Researcher: The target is chorismate mutase from Actinomycetes, with this sequence: MPSVRAVRGATTVAEDTPRHIAAATRALVAELLVRNGLEREAVISLLFTCSPDLTSDTPALALREEGWEVPALCAADTAWAGAPGRTVRVLAHVTSFGPLAPVYLGDSAPTRPAQSPA

The starting antibody Fv is: VH: QVQLQQSGPRLVRPSQTLSLTCAISGDSIDNDKAFWSWIRQSPSRGLEWLGRTFPFNAWYNYYAVSVKSRITVNPDTSRNQFTLQLNSVTPEDTALYYCARDLLMLSGKPLFAYWGQGTLVTVSS VL: QSALTQPASVSGSPGQSITISCTGTSSDGRIIKFISWYQQHPDKAPKVLLYDVSKRPSGVSSRFSGSKSGNTASLTISGLQAEDQADYHCSSFVSVDRLVFGGGTKLTVL

Modeller: All the structures and binding outcomes we discuss are computed predictions, not measurements.

Researcher: With residues numbered sequentially along each chain, the first candidate is heavy-chain F54I, in CDR-H2. The phenylalanine only grazes target A23. How does isoleucine fare?

Modeller: It ranks worse, so the starting design remains the current lead. The variant cannot be placed on the target with confidence, which leaves no new contacts to interpret. The ring may matter more than its slight contact suggests.

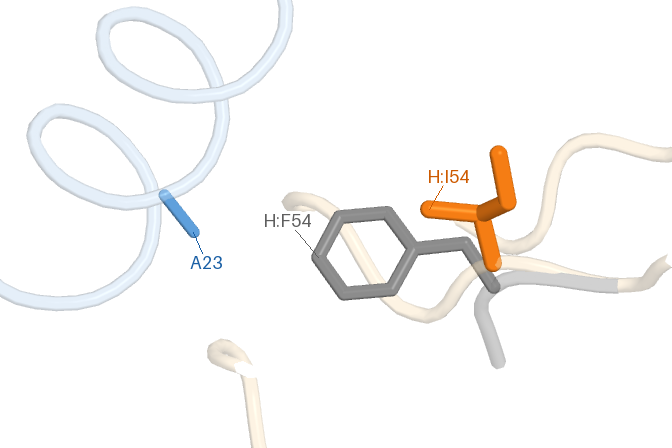
Heavy-chain F54I is overlaid on the earlier design's pose near target A23, with the old side chain gray, the new one orange and the target blue. Throughout, dashed lines are the polar contacts of just the one model drawn; the description keeps to bonds found in a majority of the models.

Researcher: Light-chain F93, in CDR-L3, rests against target V34. What does F93Y do?

Modeller: This candidate is a better predicted binder and becomes the current lead. Tyrosine keeps the V34 contact and adds a hydrogen bond to target E31, although heavy-chain L104 loses touch with target A30. The likely benefit is that the added hydroxyl gives the glutamate a partner while the ring still covers the valine.

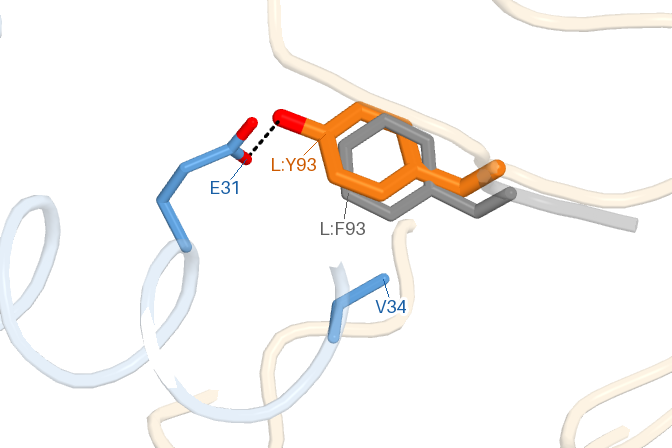
Light-chain F93Y is shown with target E31 and V34.

Researcher: What about light-chain K33T, in CDR-L1, where the lysine lies against target G37?

Modeller: It ranks about the same, and the current lead keeps lysine. Threonine also reaches G37, which suggests that this contact needs neither a long side chain nor a positive charge.

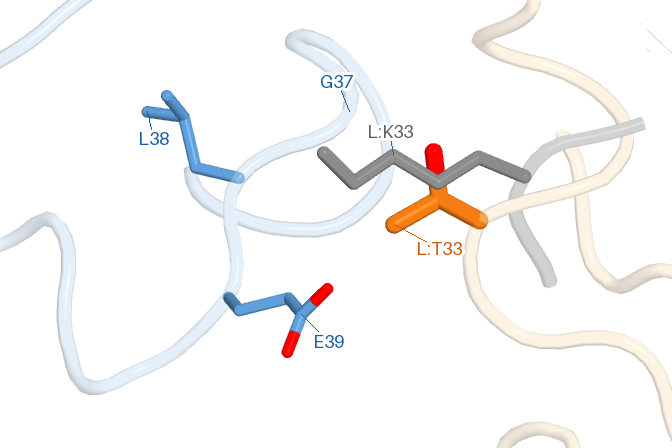
Light-chain K33T appears beside target G37, L38 and E39.

Researcher: Heavy-chain W59, in CDR-H2, contacts target T12, L105 and G106. What happens when W59G removes that side chain?

Modeller: The replacement is computed to be favorable and is carried forward. Glycine only brushes target G106, but neighboring heavy-chain Y60 gains contact with G106 and a hydrogen bond to the backbone of target T12. Y60 gives up target A27, and light-chain F34 gives up target E39. Perhaps the bulky tryptophan crowds its neighbor, or glycine's flexible backbone lets the loop settle differently.

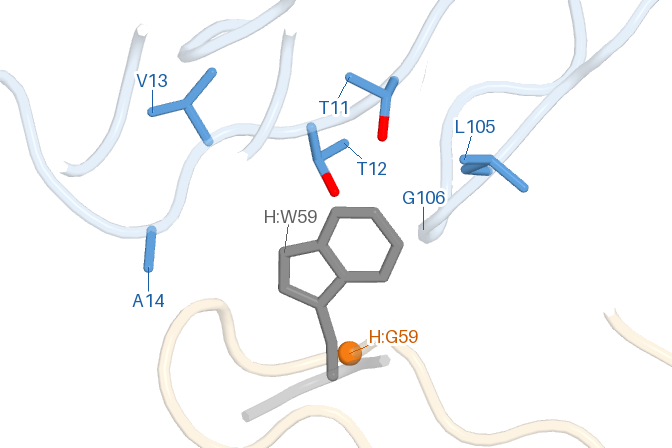
Heavy-chain W59G is shown among target residues including T12, L105 and G106.

Researcher: Heavy-chain P110, in CDR-H3, has no consistent contact with the target. How does P110Y compare?

Modeller: It is superior by the score, so the current lead now carries it along with light-chain F93Y and heavy-chain W59G. Tyrosine makes no lasting target contact either, and heavy-chain D32 loses its salt bridge to target R26. The contacts do not explain the gain. Proline restricts the backbone, so a change in loop shape is one possibility.

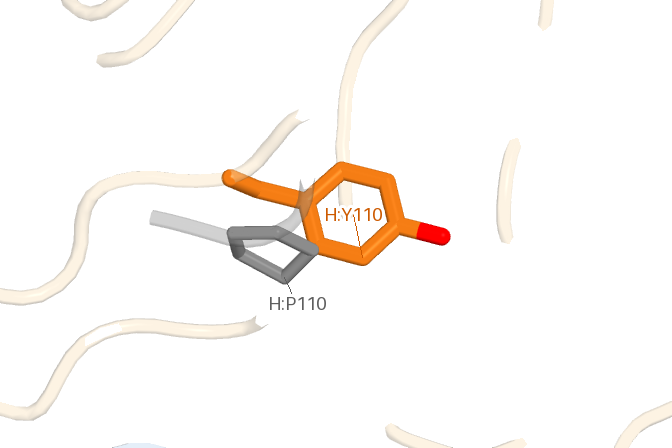
Heavy-chain P110Y is shown with no target residue near enough to draw.

Researcher: In CDR-L3, light-chain V96 sits against target E31 and L105, and its backbone hydrogen-bonds to E31. What comes of V96R?

Modeller: That candidate ranks far worse, and valine stays. Arginine retains those contacts but brings its positive charge close to target R35. Packing shifts elsewhere too, with light-chain Y93 no longer resting on E31. Repulsion from R35, together with the extra bulk, probably outweighs any attraction to the glutamate.

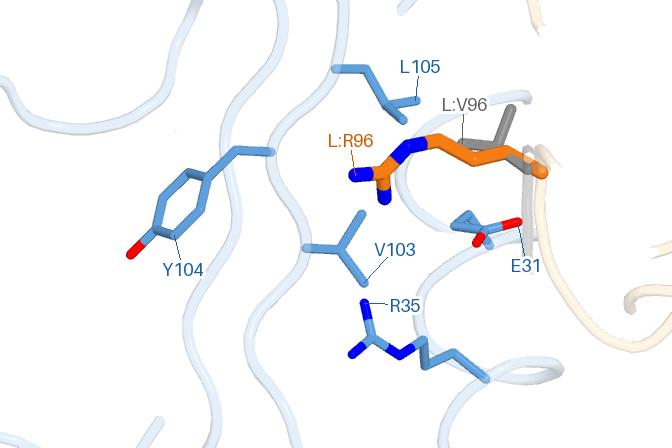
Light-chain V96R is drawn with target residues including E31, R35 and L105.

Researcher: Heavy-chain F56, in CDR-H2, lies across target R19, H20 and A23, with a backbone hydrogen bond to H20. What is predicted for F56L?

Modeller: The ranking is essentially unchanged, so phenylalanine is retained. Leucine still covers R19 and H20, without the A23 contact or the hydrogen bond. Meanwhile the salt bridge to target R19 passes from heavy-chain D32 to heavy-chain D30, and heavy-chain K33 pairs with target E66. A hydrophobic side chain without a ring seems adequate here, possibly helped by those adjustments.

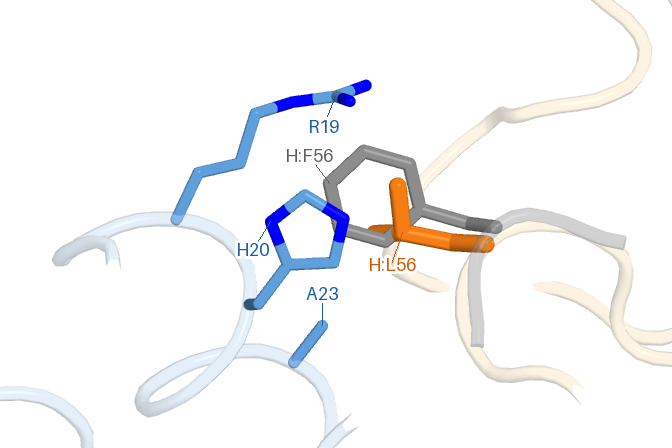
Heavy-chain F56L is shown against target R19, H20 and A23.

Researcher: In CDR-H1, heavy-chain D32 touches target R19 and forms a salt bridge with it, while its backbone hydrogen-bonds to target R26. How does D32Y do?

Modeller: It is a poorer predicted binder and is set aside. Tyrosine leans on target A23 and R26 but makes neither polar interaction. Several CDR-H2 hydrogen bonds also disappear, though other contacts form. The new packing apparently fails to make up for removing a negative charge beside these arginines.

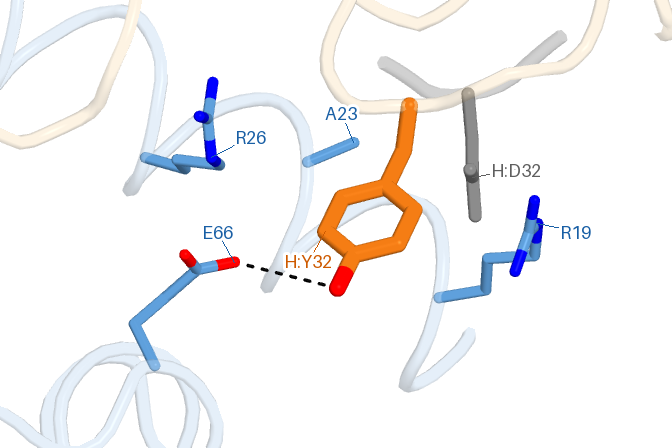
Heavy-chain D32Y appears with target R19, A23, R26 and E66.

Researcher: In the current lead, light-chain K33 contacts target G37 and E39 and hydrogen-bonds to the G37 backbone. What does K33R give?

Modeller: It is inferior by the score, so lysine remains. Arginine preserves both interactions with G37 but loses E39, and light-chain R30 comes away from target N36. Since threonine is tolerated while touching only G37, the loss of E39 is a doubtful explanation. The broad guanidinium group may simply fit less comfortably against this target loop.

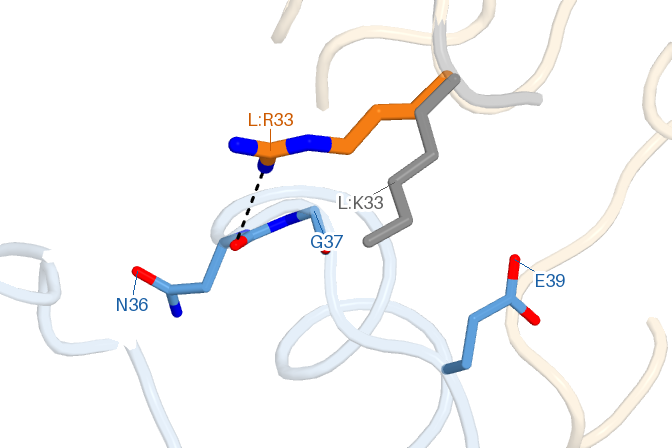
Light-chain K33R is shown near target N36, G37 and E39.

Researcher: Heavy-chain Y60, in CDR-H2, hydrogen-bonds to target T11 and the T12 backbone, and rests on target L105 and G106. Where does Y60L rank?

Modeller: About level with the current lead, which keeps tyrosine. Leucine makes only a glancing contact with G106. Elsewhere, target E39 gains a salt bridge with heavy-chain K109 but also sits near the like charge of light-chain D52. The contacts do not readily explain why so much can be lost without cost. The tyrosine's hydrogen bonds may add little over those that water would supply.

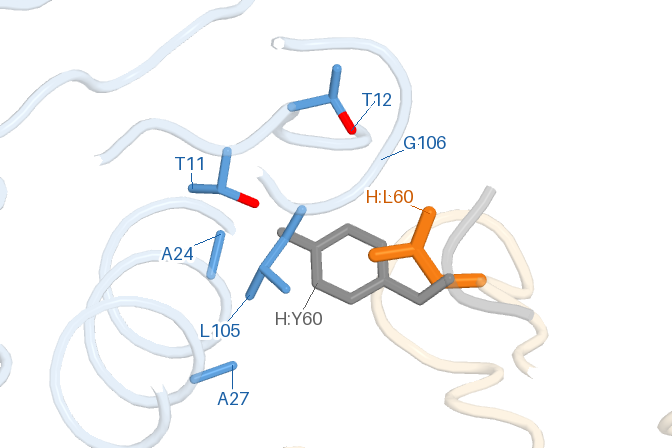
Heavy-chain Y60L is drawn among target residues including T11, T12, L105 and G106.

Researcher: In the same loop, heavy-chain N57 hydrogen-bonds to the backbone of target A14. What is the effect of N57H?

Modeller: It is computed to be strongly unfavorable, and asparagine stays. Histidine lies against target A24 instead of bonding to A14. The hydrogen bonds from heavy-chain F56 to target H20 and from heavy-chain Y60 to target T12 go as well. The compact amide probably meets the target backbone in a geometry that the larger ring cannot reproduce.

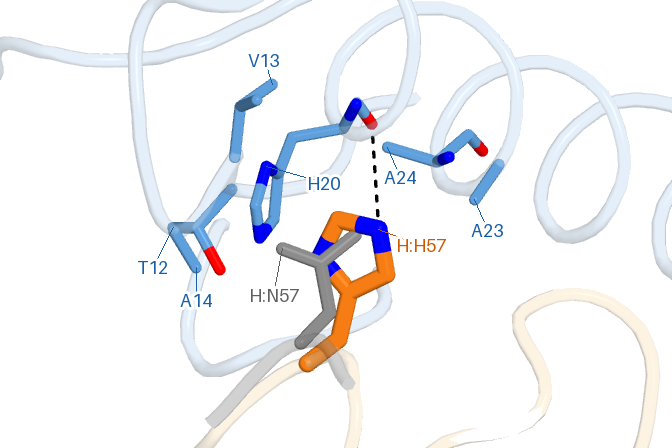
Heavy-chain N57H is shown with target residues including T12, A14, H20 and A24.

Researcher: Back at heavy-chain F56, whose ring covers target R19, H20 and A23, how does F56Q turn out?

Modeller: This candidate is a much poorer predicted binder and is not kept. Glutamine hydrogen-bonds to H20, touches A23 and makes a backbone-to-backbone hydrogen bond with target A14. However, it leaves R19, heavy-chain D32 loses its salt bridge to that arginine, and heavy-chain N57 loses its bond to A14. Given that leucine is tolerated, this position seems to need hydrophobic cover over R19 and H20, which new hydrogen bonds do not replace.

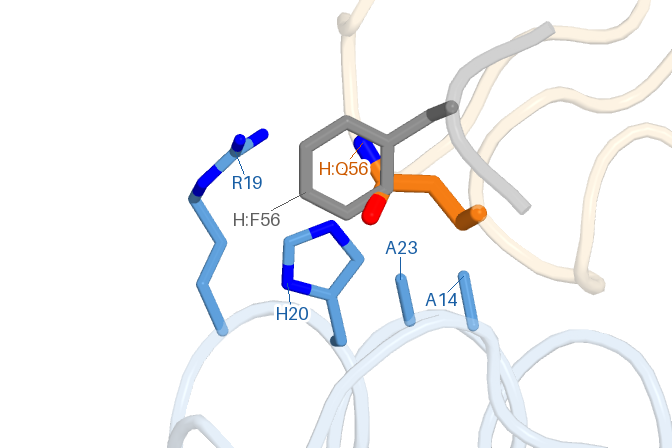
Heavy-chain F56Q appears beside target A14, R19, H20 and A23.

Researcher: Heavy-chain L104, in CDR-H3, nestles against target A30 and V34. What about L104D?

Modeller: It ranks worse, leaving the current lead as it is. Aspartate holds no persistent contact with the target, although heavy-chain K33 gains a salt bridge to target E66. Alanine and valine form a nonpolar patch on the target helix, where a carboxylate would probably pay to shed its water and find no partner.

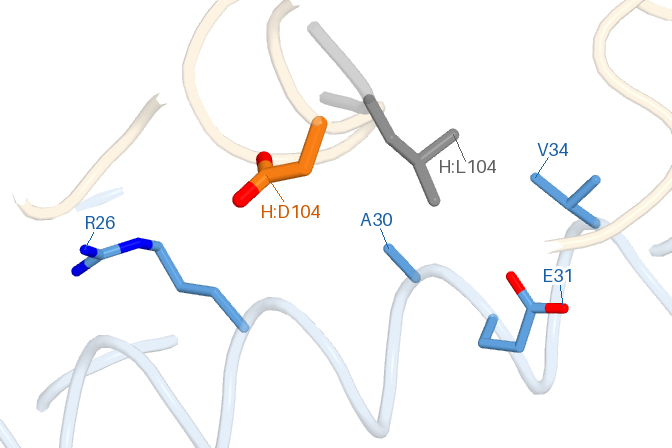
Heavy-chain L104D is shown with target R26, A30, E31 and V34.

Researcher: Heavy-chain F54 now sits against target A23. How does the replacement F54L compare?

Modeller: It is computed to be unfavorable, so phenylalanine remains. Leucine does not stay in contact with the target, and heavy-chain D32, F56 and N57 lose their hydrogen bonds to target R26, H20 and A14, respectively. Together with the isoleucine result, this suggests that the flat ring supports the surrounding loops in a way that branched side chains do not.

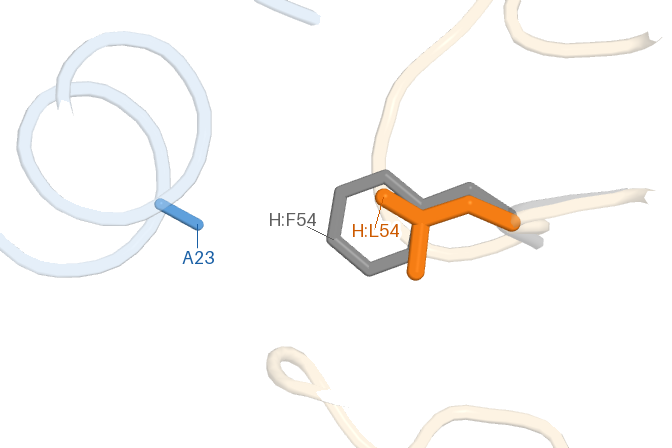
Heavy-chain F54L is drawn next to target A23.

Researcher: In CDR-H3, heavy-chain L106 reaches target R26, V29, L63, E66 and W68. What happens with L106V?

Modeller: The replacement is computed to be roughly neutral, and leucine is kept. Valine no longer reaches V29 but maintains the other contacts. The pocket appears to accept a somewhat shorter hydrophobic side chain.

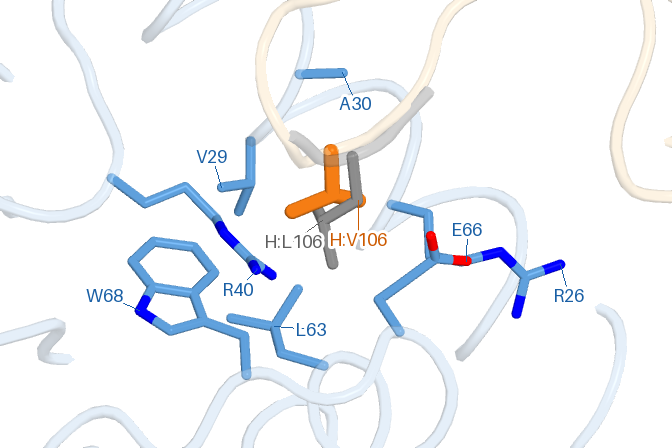
Heavy-chain L106V is shown among target residues including R26, V29, L63, E66 and W68.

Researcher: Heavy-chain D32 still has its salt bridge to target R19 and its backbone hydrogen bond to target R26. What does D32K do?

Modeller: It is far inferior by the score, and aspartate stays. The prediction yields no reliable arrangement of the complex, so the lysine's contacts are unknown. A positive charge beside R19 and R26 would plausibly be repelled, which fits the milder penalty for uncharged tyrosine.

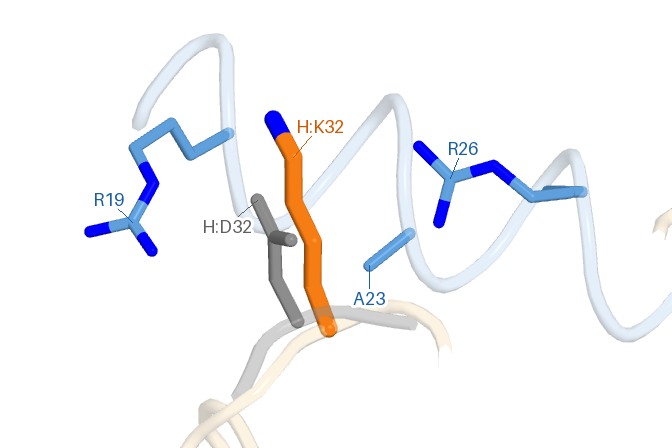
Heavy-chain D32K is overlaid on the earlier design's pose with target R19, A23 and R26.

Researcher: Which design ranks best overall?

Modeller: The one combining light-chain F93Y with heavy-chain W59G+P110Y. It ranks far better than the start, and its interface is predicted with confidence. Its sequence is: VH: QVQLQQSGPRLVRPSQTLSLTCAISGDSIDNDKAFWSWIRQSPSRGLEWLGRTFPFNAGYNYYAVSVKSRITVNPDTSRNQFTLQLNSVTPEDTALYYCARDLLMLSGKYLFAYWGQGTLVTVSS VL: QSALTQPASVSGSPGQSITISCTGTSSDGRIIKFISWYQQHPDKAPKVLLYDVSKRPSGVSSRFSGSKSGNTASLTISGLQAEDQADYHCSSYVSVDRLVFGGGTKLTVL

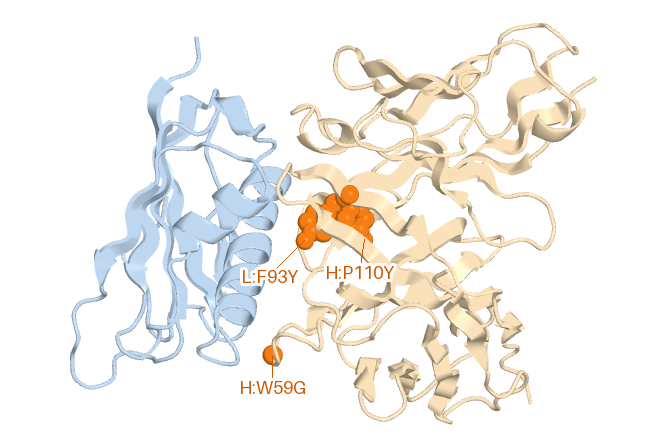
The whole final complex is shown with the target pale blue, the binder pale orange and the side chains that differ from the start as orange spheres.

Researcher: So what does this target want from a binder?

Modeller: On the heavy chain, the predictions favor an acidic residue at 32 facing target R19 and R26, an aromatic ring at 54 by target A23, and a hydrophobic side chain at 56 over target R19 and H20. They also favor asparagine at 57 for the backbone of target A14, a nonpolar residue at 104 against target A30 and V34, and leucine or valine at 106 by target L63 and W68. Glycine is preferred to tryptophan at 59, and tyrosine to proline at 110, perhaps through effects on the loops.

On the light chain, they favor tyrosine at 93, serving both target E31 and V34, and valine over arginine at 96. There is latitude for threonine at light-chain 33 and leucine at heavy-chain 60.

The predictions argue against positive charge at heavy-chain 32 or light-chain 96, both near target arginines, and against polar replacements at heavy-chain 56 and 104. They also disfavor some swaps that look conservative: leucine or isoleucine at heavy-chain 54, histidine at heavy-chain 57 and arginine at light-chain 33.